Antibody side-chain swaps against a DUF1876 domain-containing protein

The antibody Fv covered a broad surface of its target, a DUF1876 domain-containing protein: a set of β-strands, the loop joining two of them, and the side of a neighbouring helix. The heavy chain lay mainly over the strands, and the light chain over the loop and helix.

Target sequence: MREWTVRVSIYESGDDTHAQAVLLGDSPQHLKAEGDSHRAPDDPVVPEIGDEVAAGRALRHLAERLLVTADDDIAAVTGEDAHVRRS

Starting antibody: VH: QVQLVQSGAEVKKPGASVKVSCKASGYIFDFIDINWVRQAPGQGLEWMGWIIIQDGETNYAQKVQGRVTMTADTSTSTAYMDLRSLRSDDTAVYYCARESYTDDGVSIGGMAVWGQGTTVTVSS VL: DIVMTQTPLSLSVTPGQPASISCKSSQSLRNEFRITALYWYLQKPGQPPQLLIYEASNRLSGVPDRFSGSGSGTDFTLKISRVEAEDVGIYYCMQERQDPFTFGQGTKVEIK

All structures and effects described here were predicted by computer and judged at the interface, not measured. Numbering is sequential along each chain and follows no antibody scheme. Each mutant was built on and compared with the template, meaning the best design so far.

Heavy Gln54Glu, in CDR-H2, was predicted to destabilize the complex. The glutamine had hydrogen-bonded to target Ser9. Glutamate adds a charge and lacks the amide's hydrogen-bond donor, but the mutant could not be placed reliably on the target, so the cause remained uncertain.

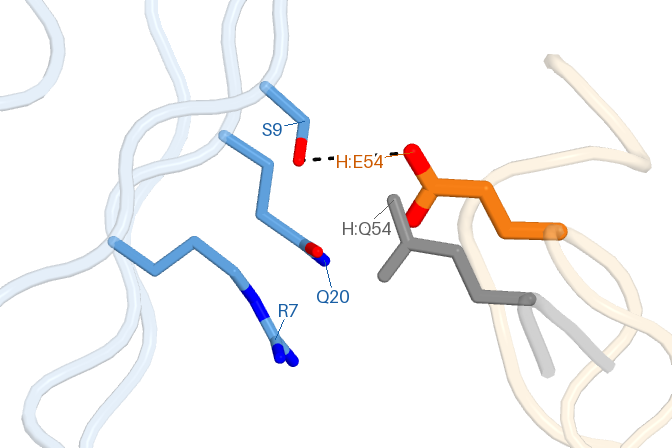
Heavy Gln54Glu near target Arg7, Ser9 and Gln20, with the old side chain in gray, the new one in orange and target residues in blue. In every panel, a dashed line is a polar contact in that particular model; the description keeps to bonds found in a majority of the models.

Heavy Ser107Asp with light Phe33Tyr made predicted binding much weaker. The CDR-H3 serine had paired with the backbone of target Lys32, while the CDR-L1 phenylalanine lay against target Trp4, Leu23, Gly25 and Leu31. No dependable binding geometry emerged. Burying a charge beside the strand, or a hydroxyl in that nonpolar patch, may have been costly.

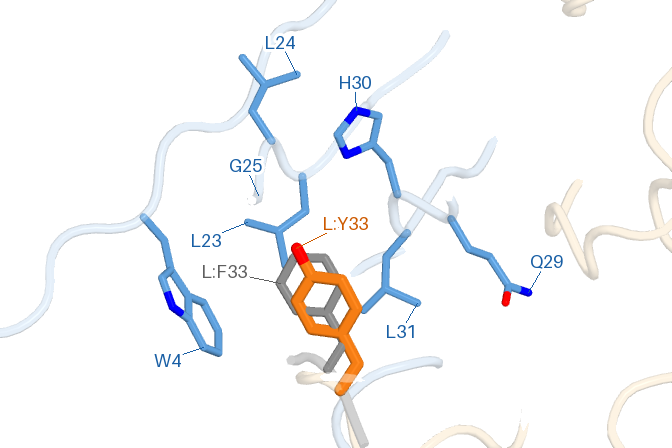
Light Phe33Tyr among target Trp4, Leu23, Gly25 and Leu31.

Heavy Gln54Arg left predicted binding about the same, and the template was retained. The hydrogen bond to target Ser9 gave way to contact with target Arg7, where repulsion between positive charges may have offset the added packing.

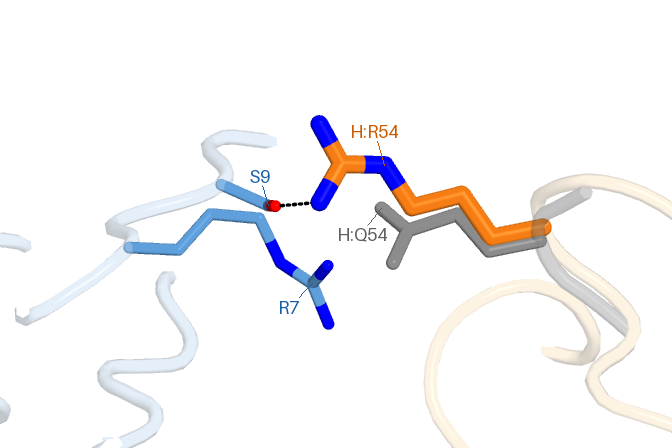
Heavy Gln54Arg beside target Arg7 and Ser9.

Light Arg30Tyr, Glu32Asn and Glu55Leu together gave a poorer predicted binder. In the template, light Arg30 and Glu55 formed salt bridges with target Asp73 and Arg65, respectively, and light Glu32 hydrogen-bonded to the target loop at Asp26 and Ser27. Removing charged partners for the helix plausibly hurt, although the mutant's placement was too uncertain to tell.

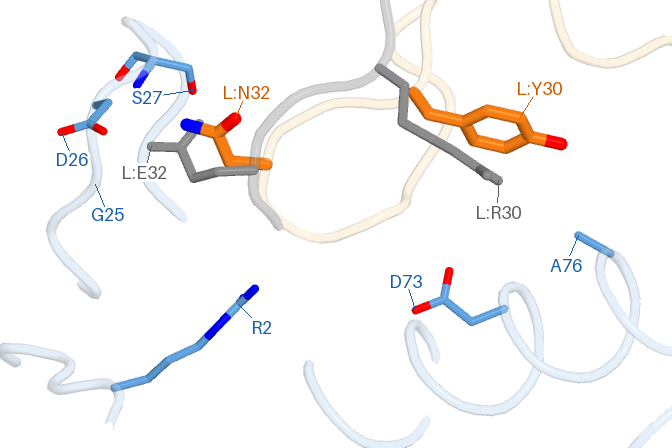
Light Glu32Asn and Arg30Tyr with target Arg2, Asp26, Ser27 and Asp73.

Light Asp99Tyr, in CDR-L3, was predicted to stabilize the complex and was carried forward. Both side chains rested on target Pro28, but an aromatic ring probably offered proline a better surface than a small carboxylate did. Heavy Trp50 also came into contact with that proline.

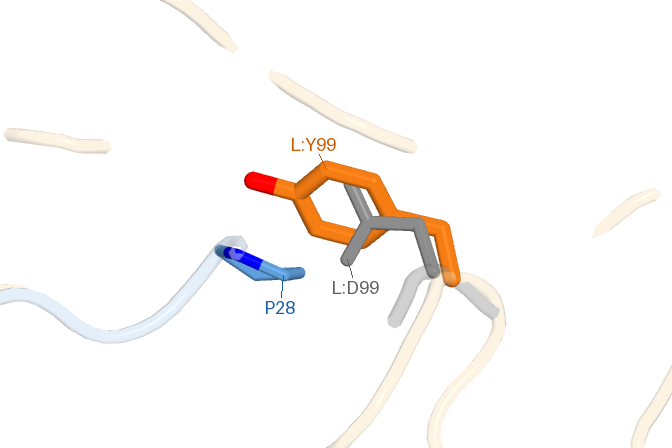
Light Asp99Tyr next to target Pro28.

The mutant with heavy Asp33Tyr and Glu99Tyr was expected to be a much weaker binder. These acids, in CDR-H1 and CDR-H3, had both formed salt bridges with target Lys32. Without them no convincing arrangement was found, suggesting that the lysine needed a countercharge that tyrosine could not supply.

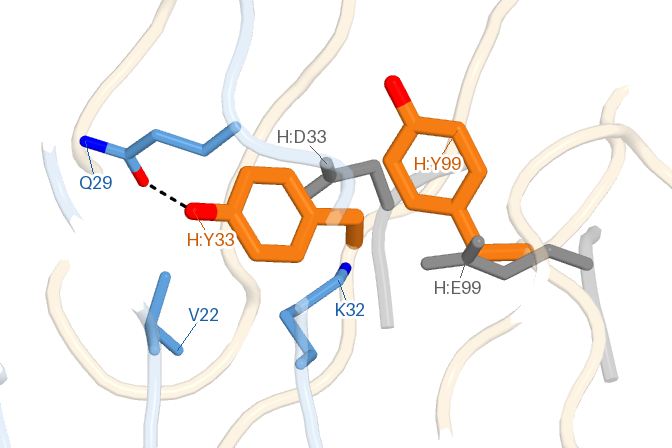
Heavy Asp33Tyr and Glu99Tyr with target Val22, Gln29 and Lys32.

Heavy Asp104Leu with light Arg34Tyr weakened predicted binding. The CDR-H3 leucine preserved a backbone hydrogen bond to target His61. The CDR-L1 tyrosine gave up arginine's salt bridge and packing with target Asp73 and hydrogen-bonded to target Arg2 instead. That exchange may have been unfavourable, but heavy-chain packing on the strands also shifted.

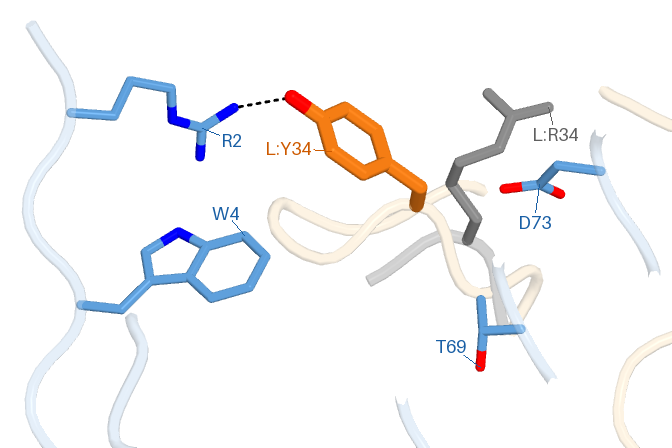
Light Arg34Tyr near target Arg2, Trp4, Thr69 and Asp73.

Heavy Tyr101Phe with light Glu96Ala produced a better predicted binder, which became the template. The CDR-H3 ring stayed against target Lys32 and Glu34, although it lost its hydrogen bond to target Gln20 and its contact with Ala33. In CDR-L3, the glutamate had pressed against target Gln29, whereas alanine only grazed the loop. Target Gln29 gained a backbone hydrogen bond from heavy Gly110 and packing from light Phe101, while light Arg30 and Glu32 lost polar contacts. The loop may have settled better without the acid, but neither swap was tested alone.

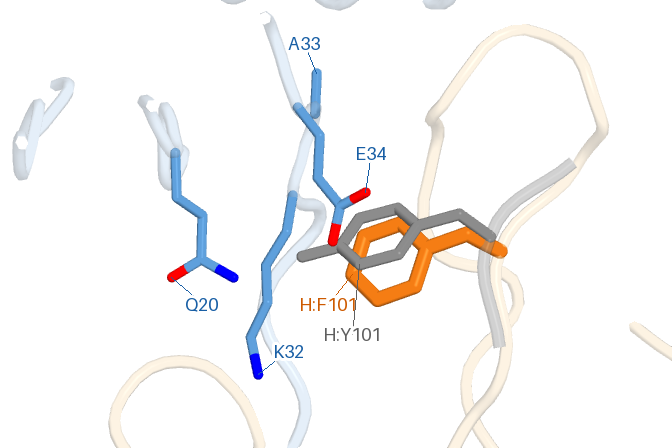
Heavy Tyr101Phe with target Gln20, Lys32, Ala33 and Glu34.

Heavy Asp33Glu and Gly105Met, together with light Ala37Val, strengthened predicted binding, and all three entered the template. The longer acid kept the salt bridge to target Lys32. The CDR-H3 methionine retained glycine's backbone pairing with target Glu34 and added packing against target Glu34 and His61. The valine just reached target Gln29, where alanine had made no lasting contact. Filling space between strand and helix was a plausible benefit, though the methionine's share could not be separated.

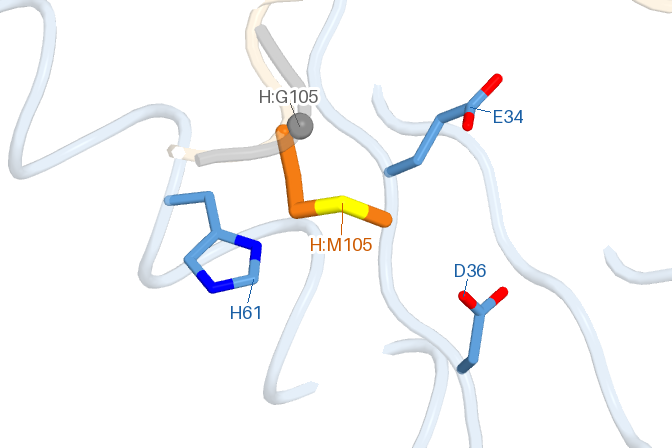
Heavy Gly105Met near target Glu34, Asp36 and His61.

Heavy Phe31Met and Ser107Asn were predicted to destabilize the complex greatly. The CDR-H1 phenylalanine had covered target Ser9, His18, Ala19 and Gln20. Methionine held on to target Gln20 but otherwise shifted to Tyr11 and Glu34. Asparagine kept the backbone pairing with target Lys32 but lost serine's side-chain bond to it, and its backbone gained a bond to target Arg65. Both replacements may have fitted the strands less closely.

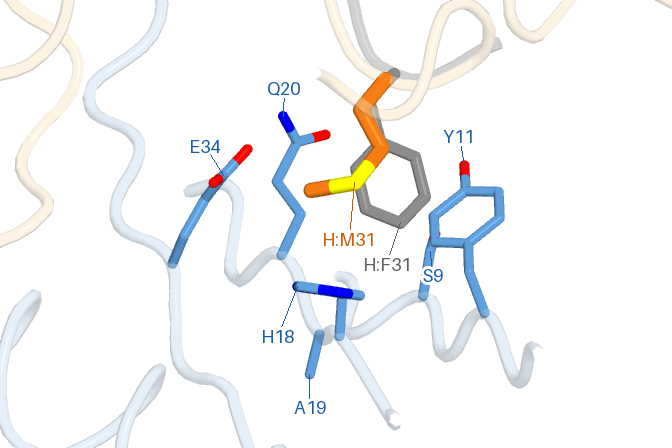
Heavy Phe31Met with target Ser9, Tyr11, His18, Ala19, Gln20 and Glu34.

Heavy Gly109Trp with light Ile35Leu gave a far poorer predicted binder. The original residues had only brushed the target. Tryptophan now lay along target Gln29, His30 and Leu31 and hydrogen-bonded to the histidine's backbone, while leucine met target Leu31 and Arg65. These added contacts did not explain the result; crowding or strain from replacing a CDR-H3 glycine was one possibility.

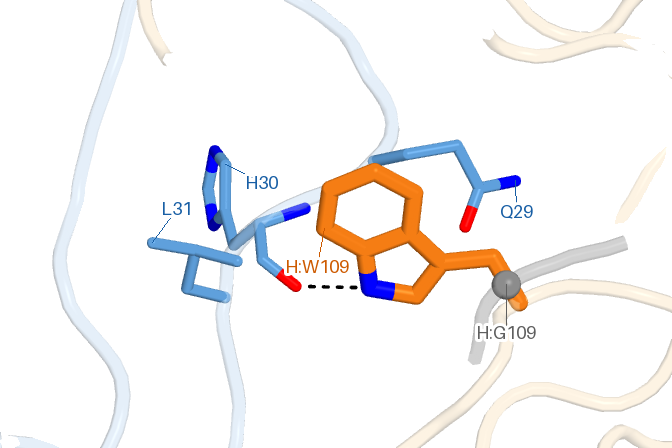
Heavy Gly109Trp alongside target Gln29, His30 and Leu31.

With heavy Phe31Leu and Phe101Trp, the antibody was expected to be a weaker binder. Leucine kept its hold on target Gln20 and reached Tyr11, but left Ser9, His18 and Ala19. Tryptophan touched target Glu34 but no longer Lys32. Phenylalanine's size and flat shape apparently suited at least one of these sites better.

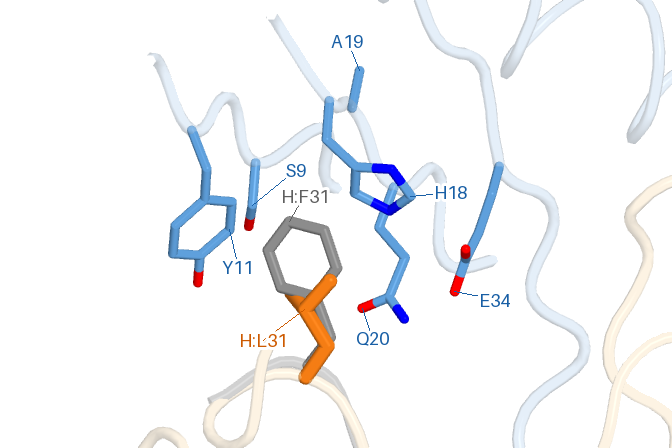
Heavy Phe31Leu with target Ser9, Tyr11, His18, Ala19 and Gln20.

Heavy Phe31Met and Ser107Asn, this time joined by light Arg34Thr, left predicted binding essentially unchanged, and the template stayed. Methionine again moved toward target Tyr11 and Glu34. Asparagine now hydrogen-bonded to the backbone of target His30 as well as Lys32, and threonine replaced the salt bridge to target Asp73 with a hydrogen bond while still packing there. Adding threonine thus offset the large penalty of the heavy-chain pair, perhaps because a shorter side chain let the antibody sit differently.

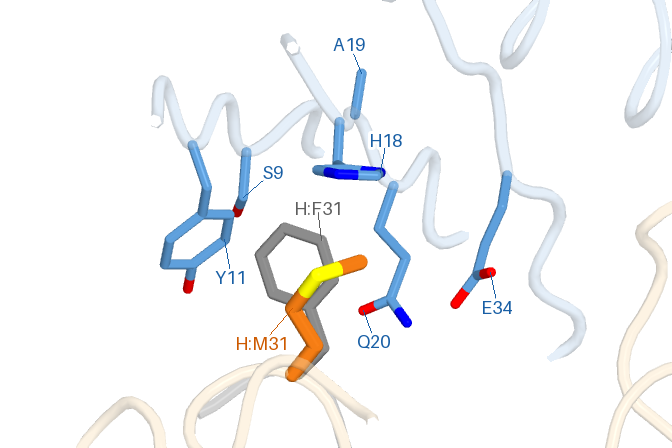
Heavy Phe31Met near target Ser9, Tyr11, His18, Gln20 and Glu34.

Heavy Met105Gly with light Arg34Gly and Tyr99Asp was predicted to destabilize the complex. Heavy Gly105 kept the backbone pairing but lost the packing on target Glu34 and His61, and light Gly34 scarcely reached target Asp73. Light Asp99 still met target Pro28, but heavy Trp50 withdrew from the loop. This agreed with the earlier gains from mutants carrying the methionine and tyrosine, although the lost salt bridge could also have contributed.

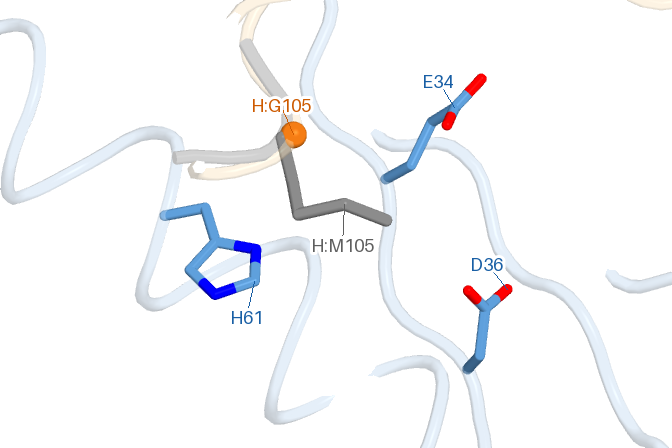
Heavy Met105Gly near target Glu34, Asp36 and His61.

Heavy Ser107Asn alone yielded a poorer predicted binder. It preserved serine's contacts with target Lys32 and added a bond to the backbone of target His30, while target Leu31 exchanged heavy Val106 for light Ile35 as a partner. The contacts offered no clear reason for the decline. It was milder than when heavy Phe31Met was the only accompanying swap, implying that the methionine had added its own cost in that pair.

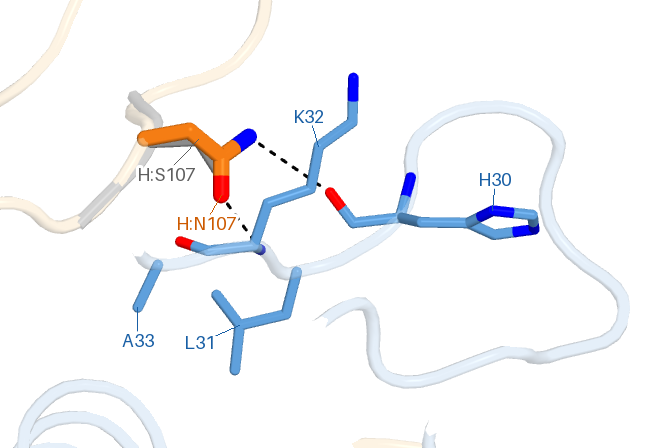
Heavy Ser107Asn beside target His30, Leu31, Lys32 and Ala33.

Heavy Val106Ile and Gly110Gln, both in CDR-H3, made predicted binding weaker. Valine had nestled among target Leu31, His61 and Arg65, whereas isoleucine lay against target Lys32 and paired with its backbone. Glutamine lost even glycine's faint contact with target Gln29. Heavy Trp50 also moved from target Pro28 and Gln29 to His30, suggesting that the extra bulk had shifted the whole antibody.

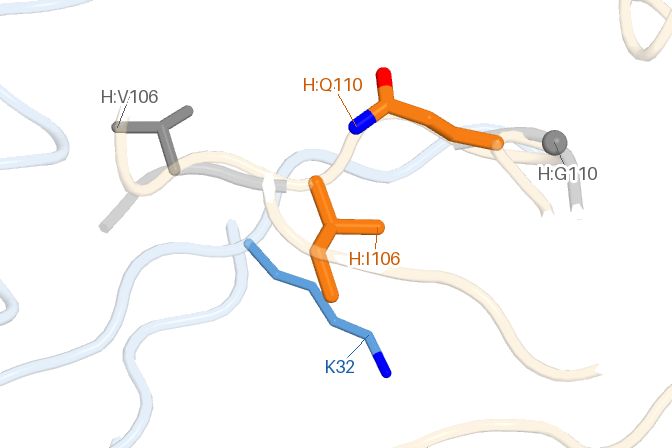
Heavy Val106Ile and Gly110Gln near target Lys32, with the old antibody superimposed on the new pose.

The best design overall carried heavy Asp33Glu, Tyr101Phe and Gly105Met with light Ala37Val, Glu96Ala and Asp99Tyr. It was expected to be a far stronger binder than the starting antibody, and its interface was modelled with confidence.

Final antibody: VH: QVQLVQSGAEVKKPGASVKVSCKASGYIFDFIEINWVRQAPGQGLEWMGWIIIQDGETNYAQKVQGRVTMTADTSTSTAYMDLRSLRSDDTAVYYCARESFTDDMVSIGGMAVWGQGTTVTVSS VL: DIVMTQTPLSLSVTPGQPASISCKSSQSLRNEFRITVLYWYLQKPGQPPQLLIYEASNRLSGVPDRFSGSGSGTDFTLKISRVEAEDVGIYYCMQARQYPFTFGQGTKVEIK

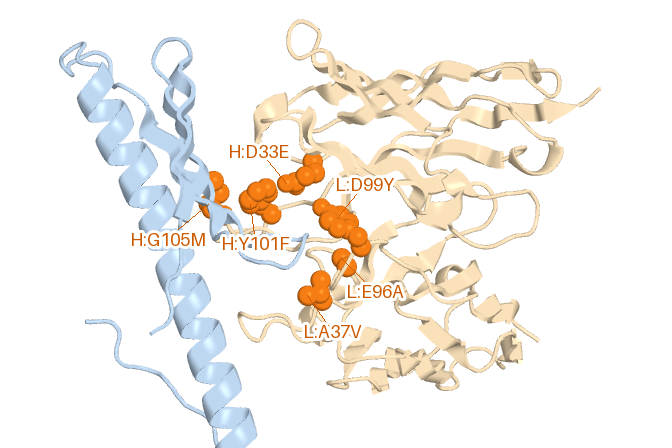
The whole final complex, with the target in pale blue, the antibody in pale orange and side chains that differ from the start as orange spheres.

Along the target's strands, the predictions favoured acids at heavy 33 and 99 around target Lys32, phenylalanines at heavy 31 and 101, and a CDR-H3 backbone paired with target Lys32 and Glu34. That stretch of the heavy chain did best with methionine at 105 reaching toward the helix, a compact valine at 106 and a small serine at 107. Around the target loop, they favoured aromatic surfaces, with light Tyr99, light Phe101 and heavy Trp50 at target Pro28 and light Phe33 on the nearby nonpolar patch, along with a small neutral residue at light 96. On the helix, they favoured polar partners: light Glu55 for target Arg65, and light Arg34, or threonine in one setting, for target Asp73.

The changes to avoid, as inferred mostly from combined swaps, were removing the acids around target Lys32, abandoning target Asp73, and enlarging heavy 106, 107, 109 or 110. Extra contacts alone did not ensure stronger predicted binding; the gains came in mutants that preserved the backbone pairing and the charges around target Lys32 while adding packing nearby.